# Minibinder design against an Aspergillus NmrA-like domain-containing protein

Target sequence: MGAHLLTEQHLASLAAERQITYTAIREGLYSESFPVYTAWFNIHNPMYEIKIPHSGDSPGIAWVKTDDLGEATAKIIFSYVKGSGVFPWVNRVMLLSGPRAISLRETVDILGRVTGKSIKIKEISADEYAELPFKEKYWYRGAILLKDYTSCWEAFKRGEAAVVSPLLGEILDREPEDFKTTVRGLLAR

Starting binder: MDRLIKLLKKFFRVRHNNSDPEEAYKEMEDLVEDYFEENDDDDEELREVIELVVFLLVKYPPP

Predicted structure:
């Protein structure tokens, strides 16, 4: 988790390789990745209980839709390449977060409302969580990451995934999509 | 700009959906080739920036 929150990308330095400038884009956690943090909750076959090494209490996660990140990144690239003025994000760390932080409990409540089920969180130990079998295609990587990163659940408690910035909405010139809307779209497929 | 938005949305979808960096890179490169073939836009600076974005997205996995 800590590595995800501190991940940086240098878009502004790309076209001017010999310049000592940078722009780092820090991404929030993807709304589409919610299964990784909800014990692989399946919206097409919902379970009644989510066993994770976290109480579900605040702070939580400022979920962000991948499409919004793609659109914002394209606008940043366009501004850099085709812009007629000073590129505004030189030597900046830009947090592209979702529009608001929601706790894992609220996350699960939203999943329940979208699927029509009553779902609860059962807090378990990190060791117990690491032994749970997950059958998803990504479970090896996801399970290994979660098993090896007990600090990721601690990072949630410290609020590291809950930092909200207005920047994404400003770049998009609209409000970024909220978690519920994204999940509703995923379910309708 | 609409085409560029569509390309970058696909990049993030590919990045989210692929656990293998080599497969993600190959998919993104195919998308880049399609982008420049569909248009006679021969903007070398744009291509260089897009290619470096692809490299960075693959090298630094998603959060």
């Amino acid at each position: 988790m800590g590595a995800h929150l501190l991940t940086e990308q240098h878009l502004a330095s790309l076209a001017a390789e010999r310049q000592i400038t940078y722009t780092a884009i820090r991404e929030g956690l993807y709304s589409e990745s919610f299964p990784v943090y909800t014990a692989w909750f399946n919206i097409h076959n919902p379970m009644y209980e989510i066993k994770i090494p976290h109480s579900g209490d605040s702070p939580g996660i400022a979920w962000v839709k991948t499409d919004d990140l793609g659109e914002a990144t394209a606008k940043i690239i366009f501004s850099y390449v085709k812009g007629s003025g000073v590129f505004p994000w030189v030597n900046r760390v830009m947090l592209l977060s979702g529009p608001r932080a929601i706790s894992l409990r609220e996350t699960v409540d939203i999943l329940g409302r979208v699927t029509g089920k009553s779902i609860k969180i059962k807090e378990i130990s990190a060791d117990e969580y690491a032994e749970l079998p997950f059958k998803e295609k990504y479970w090896y990587r996801g399970a290994i990451l979660l098993k090896d990163y007990t600090s990721c659940w601690e990072a949630f408690k410290r609020g590291e995934a809950a930092v909200v910035s207005p920047l994404l909405g400003e770049i998009l010139d609209r409000e970024p999509e909220d978690f519920k809307t994204t999940v509703r779209g995923l379910l309708a497929r | 700009m609409d085409r560029l938005i569509k390309l970058l949305k696909k990049f993030f979808r590919v990045r989210h959906n692929n656990s293998d960096p080599e497969e993600a890179y190959k998919e993104m490169e195919d998308l880049v080739e399609d982008y420049f073939e569909e248009n006679d836009d021969d903007d070398e600076e744009l291509r260089e920036v897009i290619e470096l974005v692809v490299f960075l997205l693959v090298k630094y996995p998603p959060p």

Every structure and binding outcome here comes from computation, with no experimental measurement behind it.

## The helical face around target I77

What happens with I5F/L8F/L56F? Predicted binding is about the same, so the starting binder remains the baseline. In the binder's helix 1, F5 adds target K75 to isoleucine's partners E71 and A74, while F8 covers the same target residues as leucine: G70, T73, A74 and I77. Binder position 56 makes no steady contact either way.

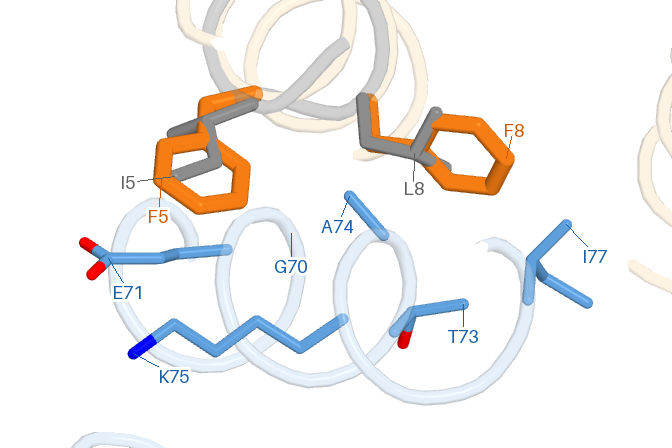
L8F and I5F near target G70, E71, A74 and I77, with old side chains gray, new ones orange and target residues blue. Here and below, any dashes link polar atoms that lie close in one sampled model; the text goes by what most predictions agree on, which may be fewer bonds.

How does R13S/L46F/V53A fare? It is predicted to bind far worse. S13 gives up the salt bridge to target D67, and A53, in helix 3, hardly reaches target I77. F46 adds contact with target K82, but apparently cannot offset the lost charge pairing and packing.

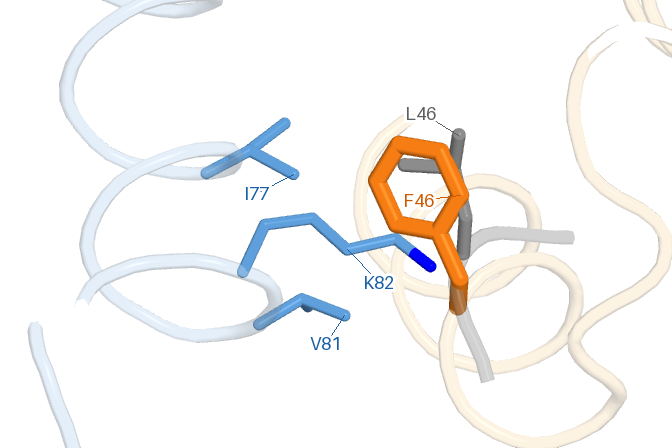
L46F with target I77, V81 and K82.

What about K9R/P63Q? This design is predicted to bind better and becomes the baseline. Lysine only rested against target D67 and G70; arginine also hydrogen-bonds to the D67 backbone and forms a salt bridge with target E71, plausibly outweighing the like charge of nearby target R174. Binder residue 63 trades target L29 and Y30 for target M1, so either edit could contribute.

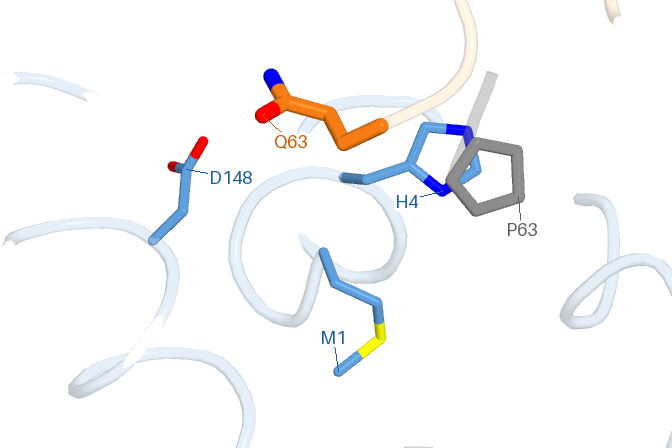
P63Q with target M1, H4 and D148, the old binder laid onto the new pose.

Where does L4S/V53E lead? The design is predicted to bind worse, and its pose shifts. L4 lay against target A74 and I77, whereas serine only grazes A74. E53 still reaches target I77 but brings negative charge near target E27. Both polar replacements seem ill suited to this greasy patch.

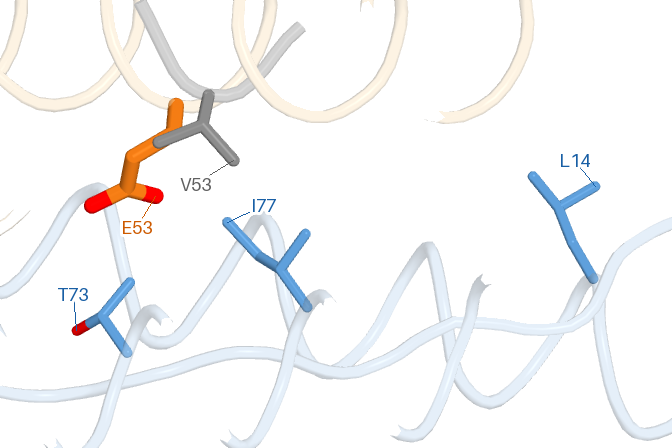
V53E with target L14, T73 and I77.

## Helix 1 and the C-terminal tail

Does L8V/F12Y make a difference? Predicted binding holds level, and the baseline stays. Tyrosine keeps phenylalanine's packing on target L69, G70 and T73, reaches target Y30, and hydrogen-bonds to target E27 and T73. The shorter V8 loses target I77, so gain and loss may cancel.

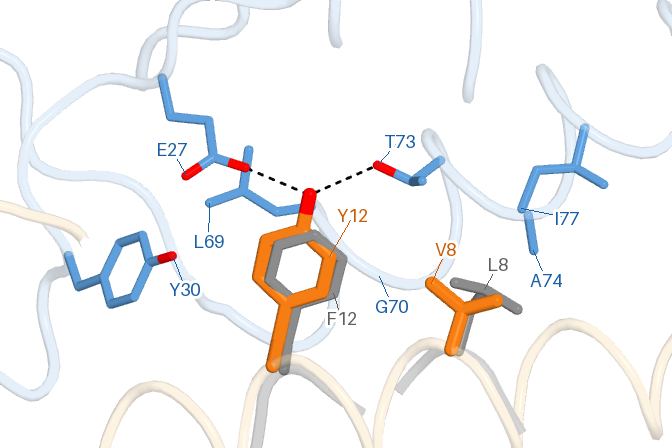
F12Y and L8V with target E27, Y30, T73 and I77.

What comes of L4V/I5E? It is predicted to bind far worse, with no reliable pose. The old residues covered target E71, A74 and I77. Valine shortens one anchor, and glutamate would put a like charge beside target E71, though there are no new contacts to confirm either explanation.

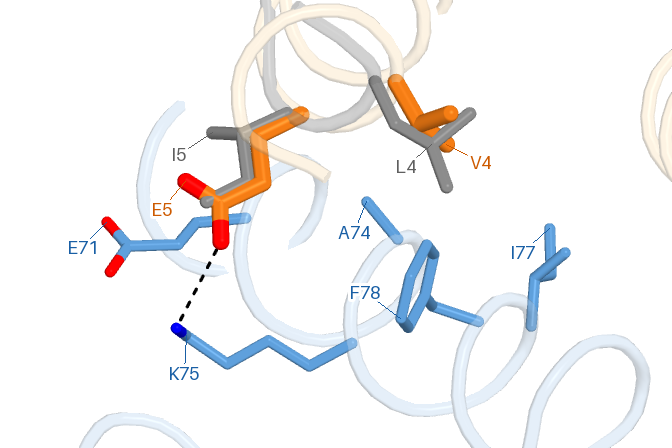
I5E and L4V with target E71, A74, I77 and F78.

How about V49Q/L56D/P61V/P62G? The design is predicted to bind worse, in a shifted pose. Q49 keeps target Y80 and V81 but loses I77. D56 gives up target L11, G62 gives up target Y30, and binder position 61 stays out of steady contact. Removing prolines may also loosen the tail.

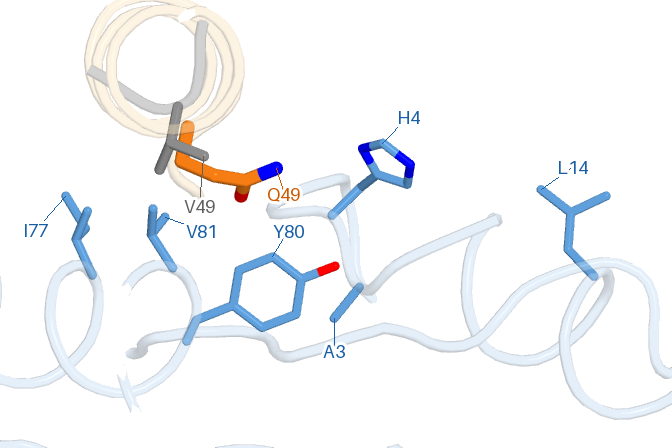
V49Q with target I77, Y80 and V81.

And I5V/E48F/L57R/P62M? This combination is predicted to bind far worse and finds no trustworthy pose. I5 had rested on target E71 and A74, and P62 on target Y30, while L57 only brushed target E27 and E48 had no steady partner. Lost packing is one possibility, but the cause cannot be singled out.

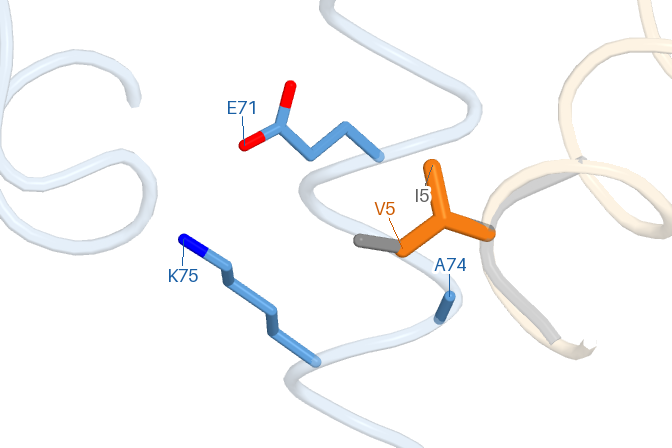
I5V with target E71, A74 and K75.

What does L8V/F12Y/S19T/Y60N do? It is predicted to bind better and becomes the baseline, with a shifted pose. Again Y12 hydrogen-bonds to target E27 and T73, and V8 lets go of target I77. That pair alone was neutral, so S19T, Y60N or both make the difference in this setting. Neither new residue touches the target steadily, and the contacts leave the gain unexplained.

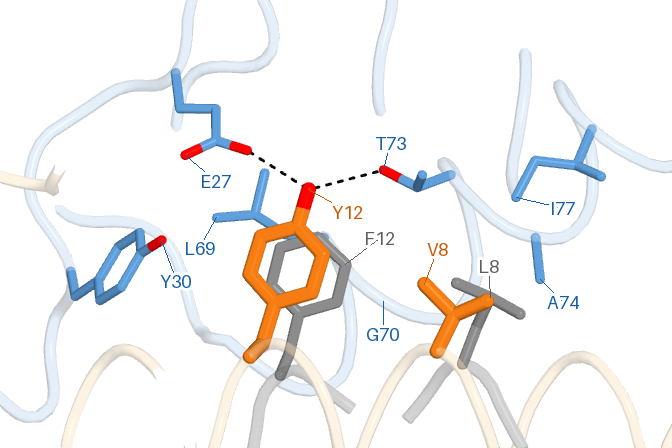
F12Y and L8V with target E27, Y30, L69 and T73.

## Helix 3 and the edge near target E27

What is the effect of V49Q/V53L? Predicted binding is essentially unchanged, so the baseline stands. Q49 loses target I77 while keeping Y80 and V81, and L53 holds target I77 and extends to T73. The packing seems merely redistributed.

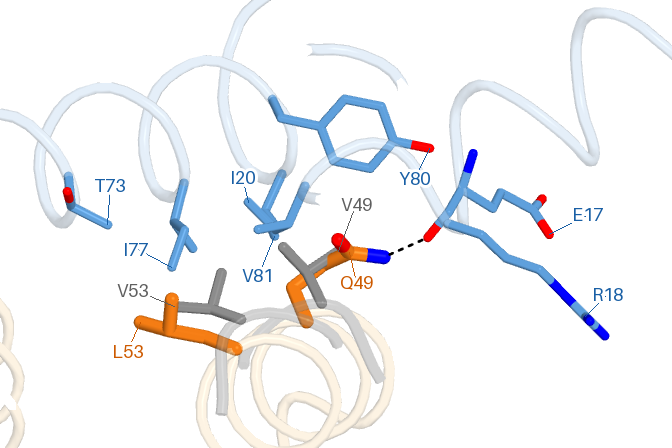
V49Q and V53L with target T73, I77, Y80 and V81.

How does Y12H/D43M/V53L compare? It is predicted to bind worse. Histidine keeps the hydrogen bond to target E27 but loses the one to T73, along with much of tyrosine's packing. M43 replaces a salt bridge to target K82 with simple contact, and L53 moves from target I77 to T73. Since V53L appeared in a neutral design, the other edits are likelier causes.

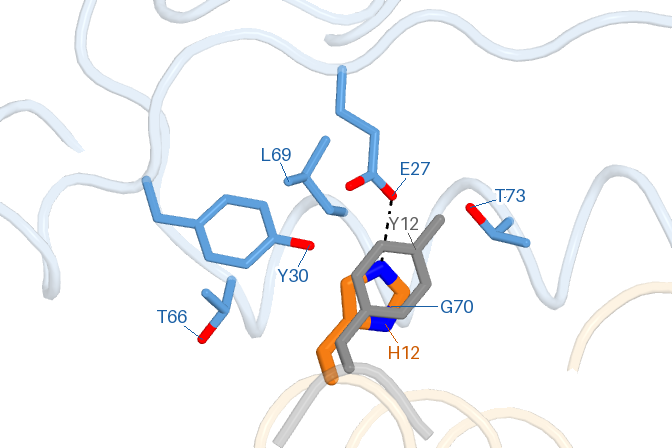
Y12H with target E27, Y30, L69 and T73.

What follows from R15A/H16R? The design is predicted to bind about as well as the baseline, which stays. A15 loses a salt bridge to target E27 and a hydrogen bond to target Y30. R16 keeps target E32 but drops histidine's contacts with Y30 and S33. These polar links look dispensable, unless arginine compensates beside the acidic target E32.

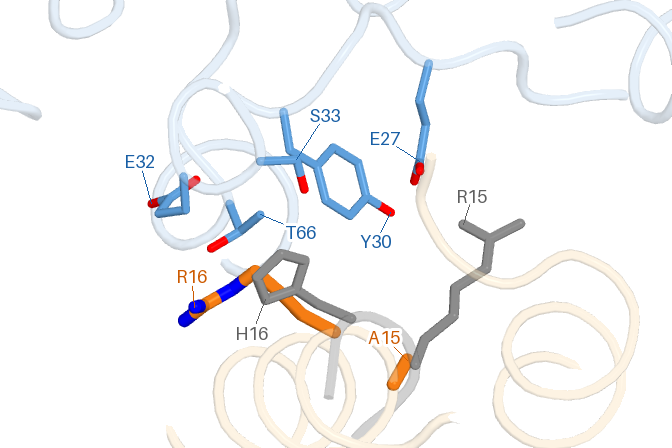
H16R and R15A with target E27, Y30, E32 and S33.

What about M1V/I5M/Y12H/P62Y? It is predicted to bind far worse, and the pose moves. V1 loses target K75, M5 loses target A74, and H12 loses target G70 and T73. Y62 leaves target Y30 for target M1 and a backbone hydrogen bond to target Y37. Thinner packing along helix 1 is a reasonable explanation.

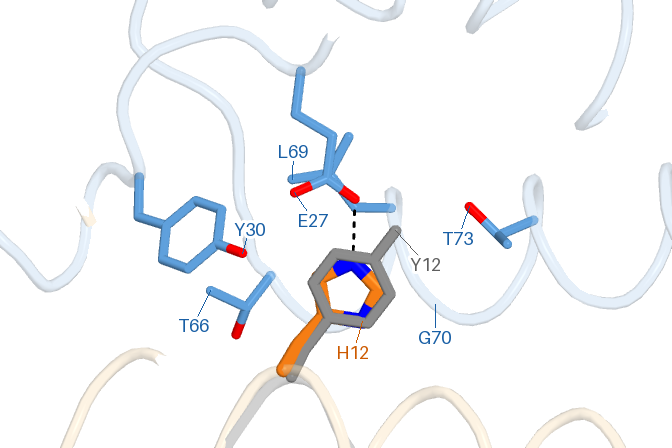
Y12H with target E27, Y30, G70 and T73.

## The rim and the middle of helix 1

Does L52V/K59I change anything? Predicted binding stays much the same, and so does the baseline. V52 loses leucine's contact with target H10, and binder position 59 has no steady partner before or after. Both positions appear peripheral.

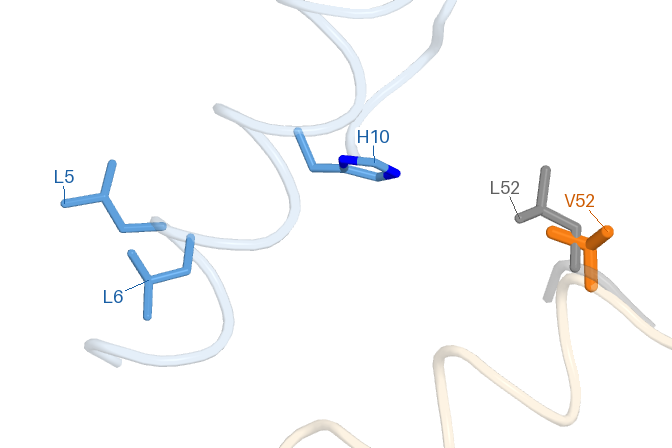
L52V with target L5, L6 and H10.

Where does R15W/D43W/K59S/Q63V land? It is predicted to bind worse, with an altered pose. W15 exchanges its links to target E27 and Y30 for a backbone hydrogen bond with target R141. W43 touches target K82 but cannot pair with its charge. V63 gains contact with target L29 and Y37, and S59 stays clear. As alanine was tolerated at binder position 15, tryptophan's bulk or the lost K82 bridge may be responsible.

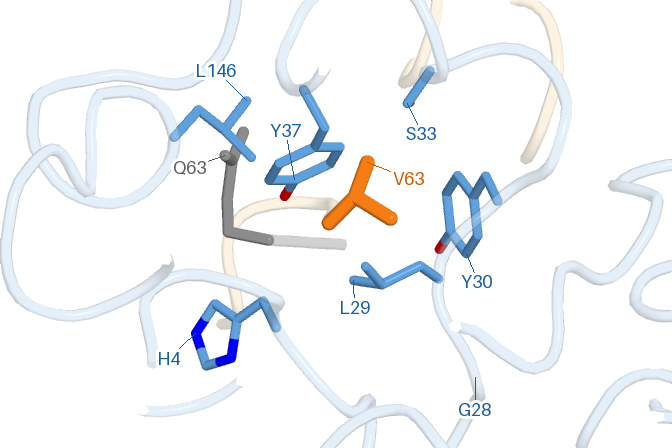
Q63V with target L29, Y30, S33 and Y37.

How does R15K/V49Q/L56S turn out? It is predicted to bind better and becomes the baseline. K15 drops the salt bridge to target E27 but keeps the hydrogen bond to target Y30 and lies against that residue. Q49 now retains target I77 alongside Y80 and V81, and S56 releases target H10. V49Q also appeared in worse and neutral designs, so its value may depend on its neighbors.

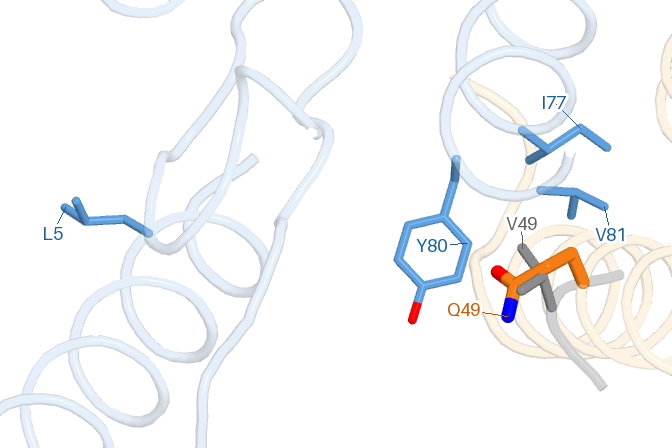
V49Q with target L5, I77, Y80 and V81.

What happens with I5L/R9I/Y12E? The design is predicted to bind far worse, without a dependable pose. Isoleucine cannot reproduce R9's bonds to target D67 and E71. Glutamate removes Y12's ring and would face the acidic target E27, while leucine reshapes the contact with target A74. Any of these could contribute.

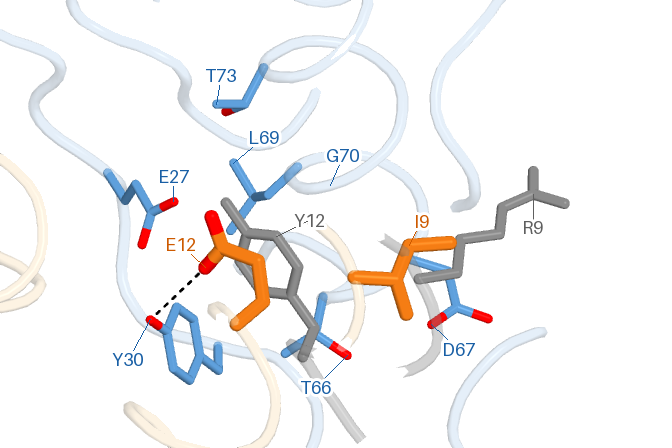
Y12E and R9I with target E27, D67, G70 and T73.

## What this target wants

The best design carries L8V/K9R/F12Y/R15K/S19T/V49Q/L56S/Y60N/P63Q and is predicted to bind far better than the starting binder.

Its sequence: MDRLIKLVRKFYRVKHNNTDPEEAYKEMEDLVEDYFEENDDDDEELREQIELVVFSLVKNPPQ

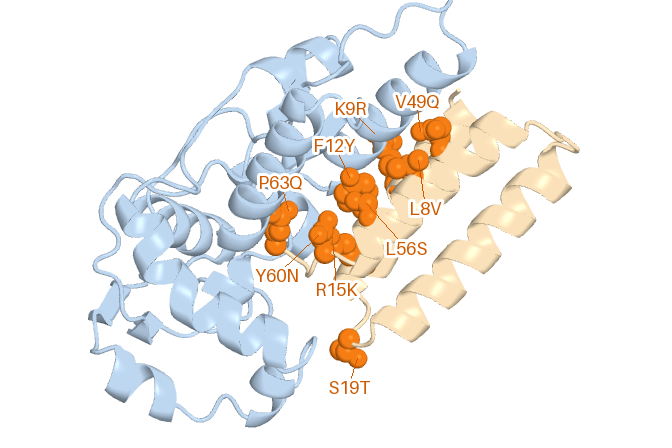
The whole final complex, target pale blue and binder pale orange, with side chains that differ from the start as orange spheres.

The predictions favor a binder whose helix 1 lays nonpolar side chains along the target's G70 to F78 stretch: M1, L4, I5 and valine or leucine at 8. Binder position 5 looks sensitive, since only phenylalanine replaced isoleucine without a predicted loss, though it never changed alone. Position 12 suits a large aromatic ring, with tyrosine adding hydrogen bonds to target E27 and T73.

Around that core, the models favor complementary charges: binder R9 against target E71, R13 against target D67, and D43 against target K82. Helix 3 covers target I77, Y80 and V81, with valine or leucine at binder position 53 and valine or glutamine at 49. Binder K15 and Q63 engage target Y30, while positions 52 and 59 seem permissive.

The edits to avoid, judging from designs that combined several, are those that shrink binder position 4 or 53, put acids near target E27 or E71, replace the ring at 12 with histidine, or break the salt bridges to target D67 and K82.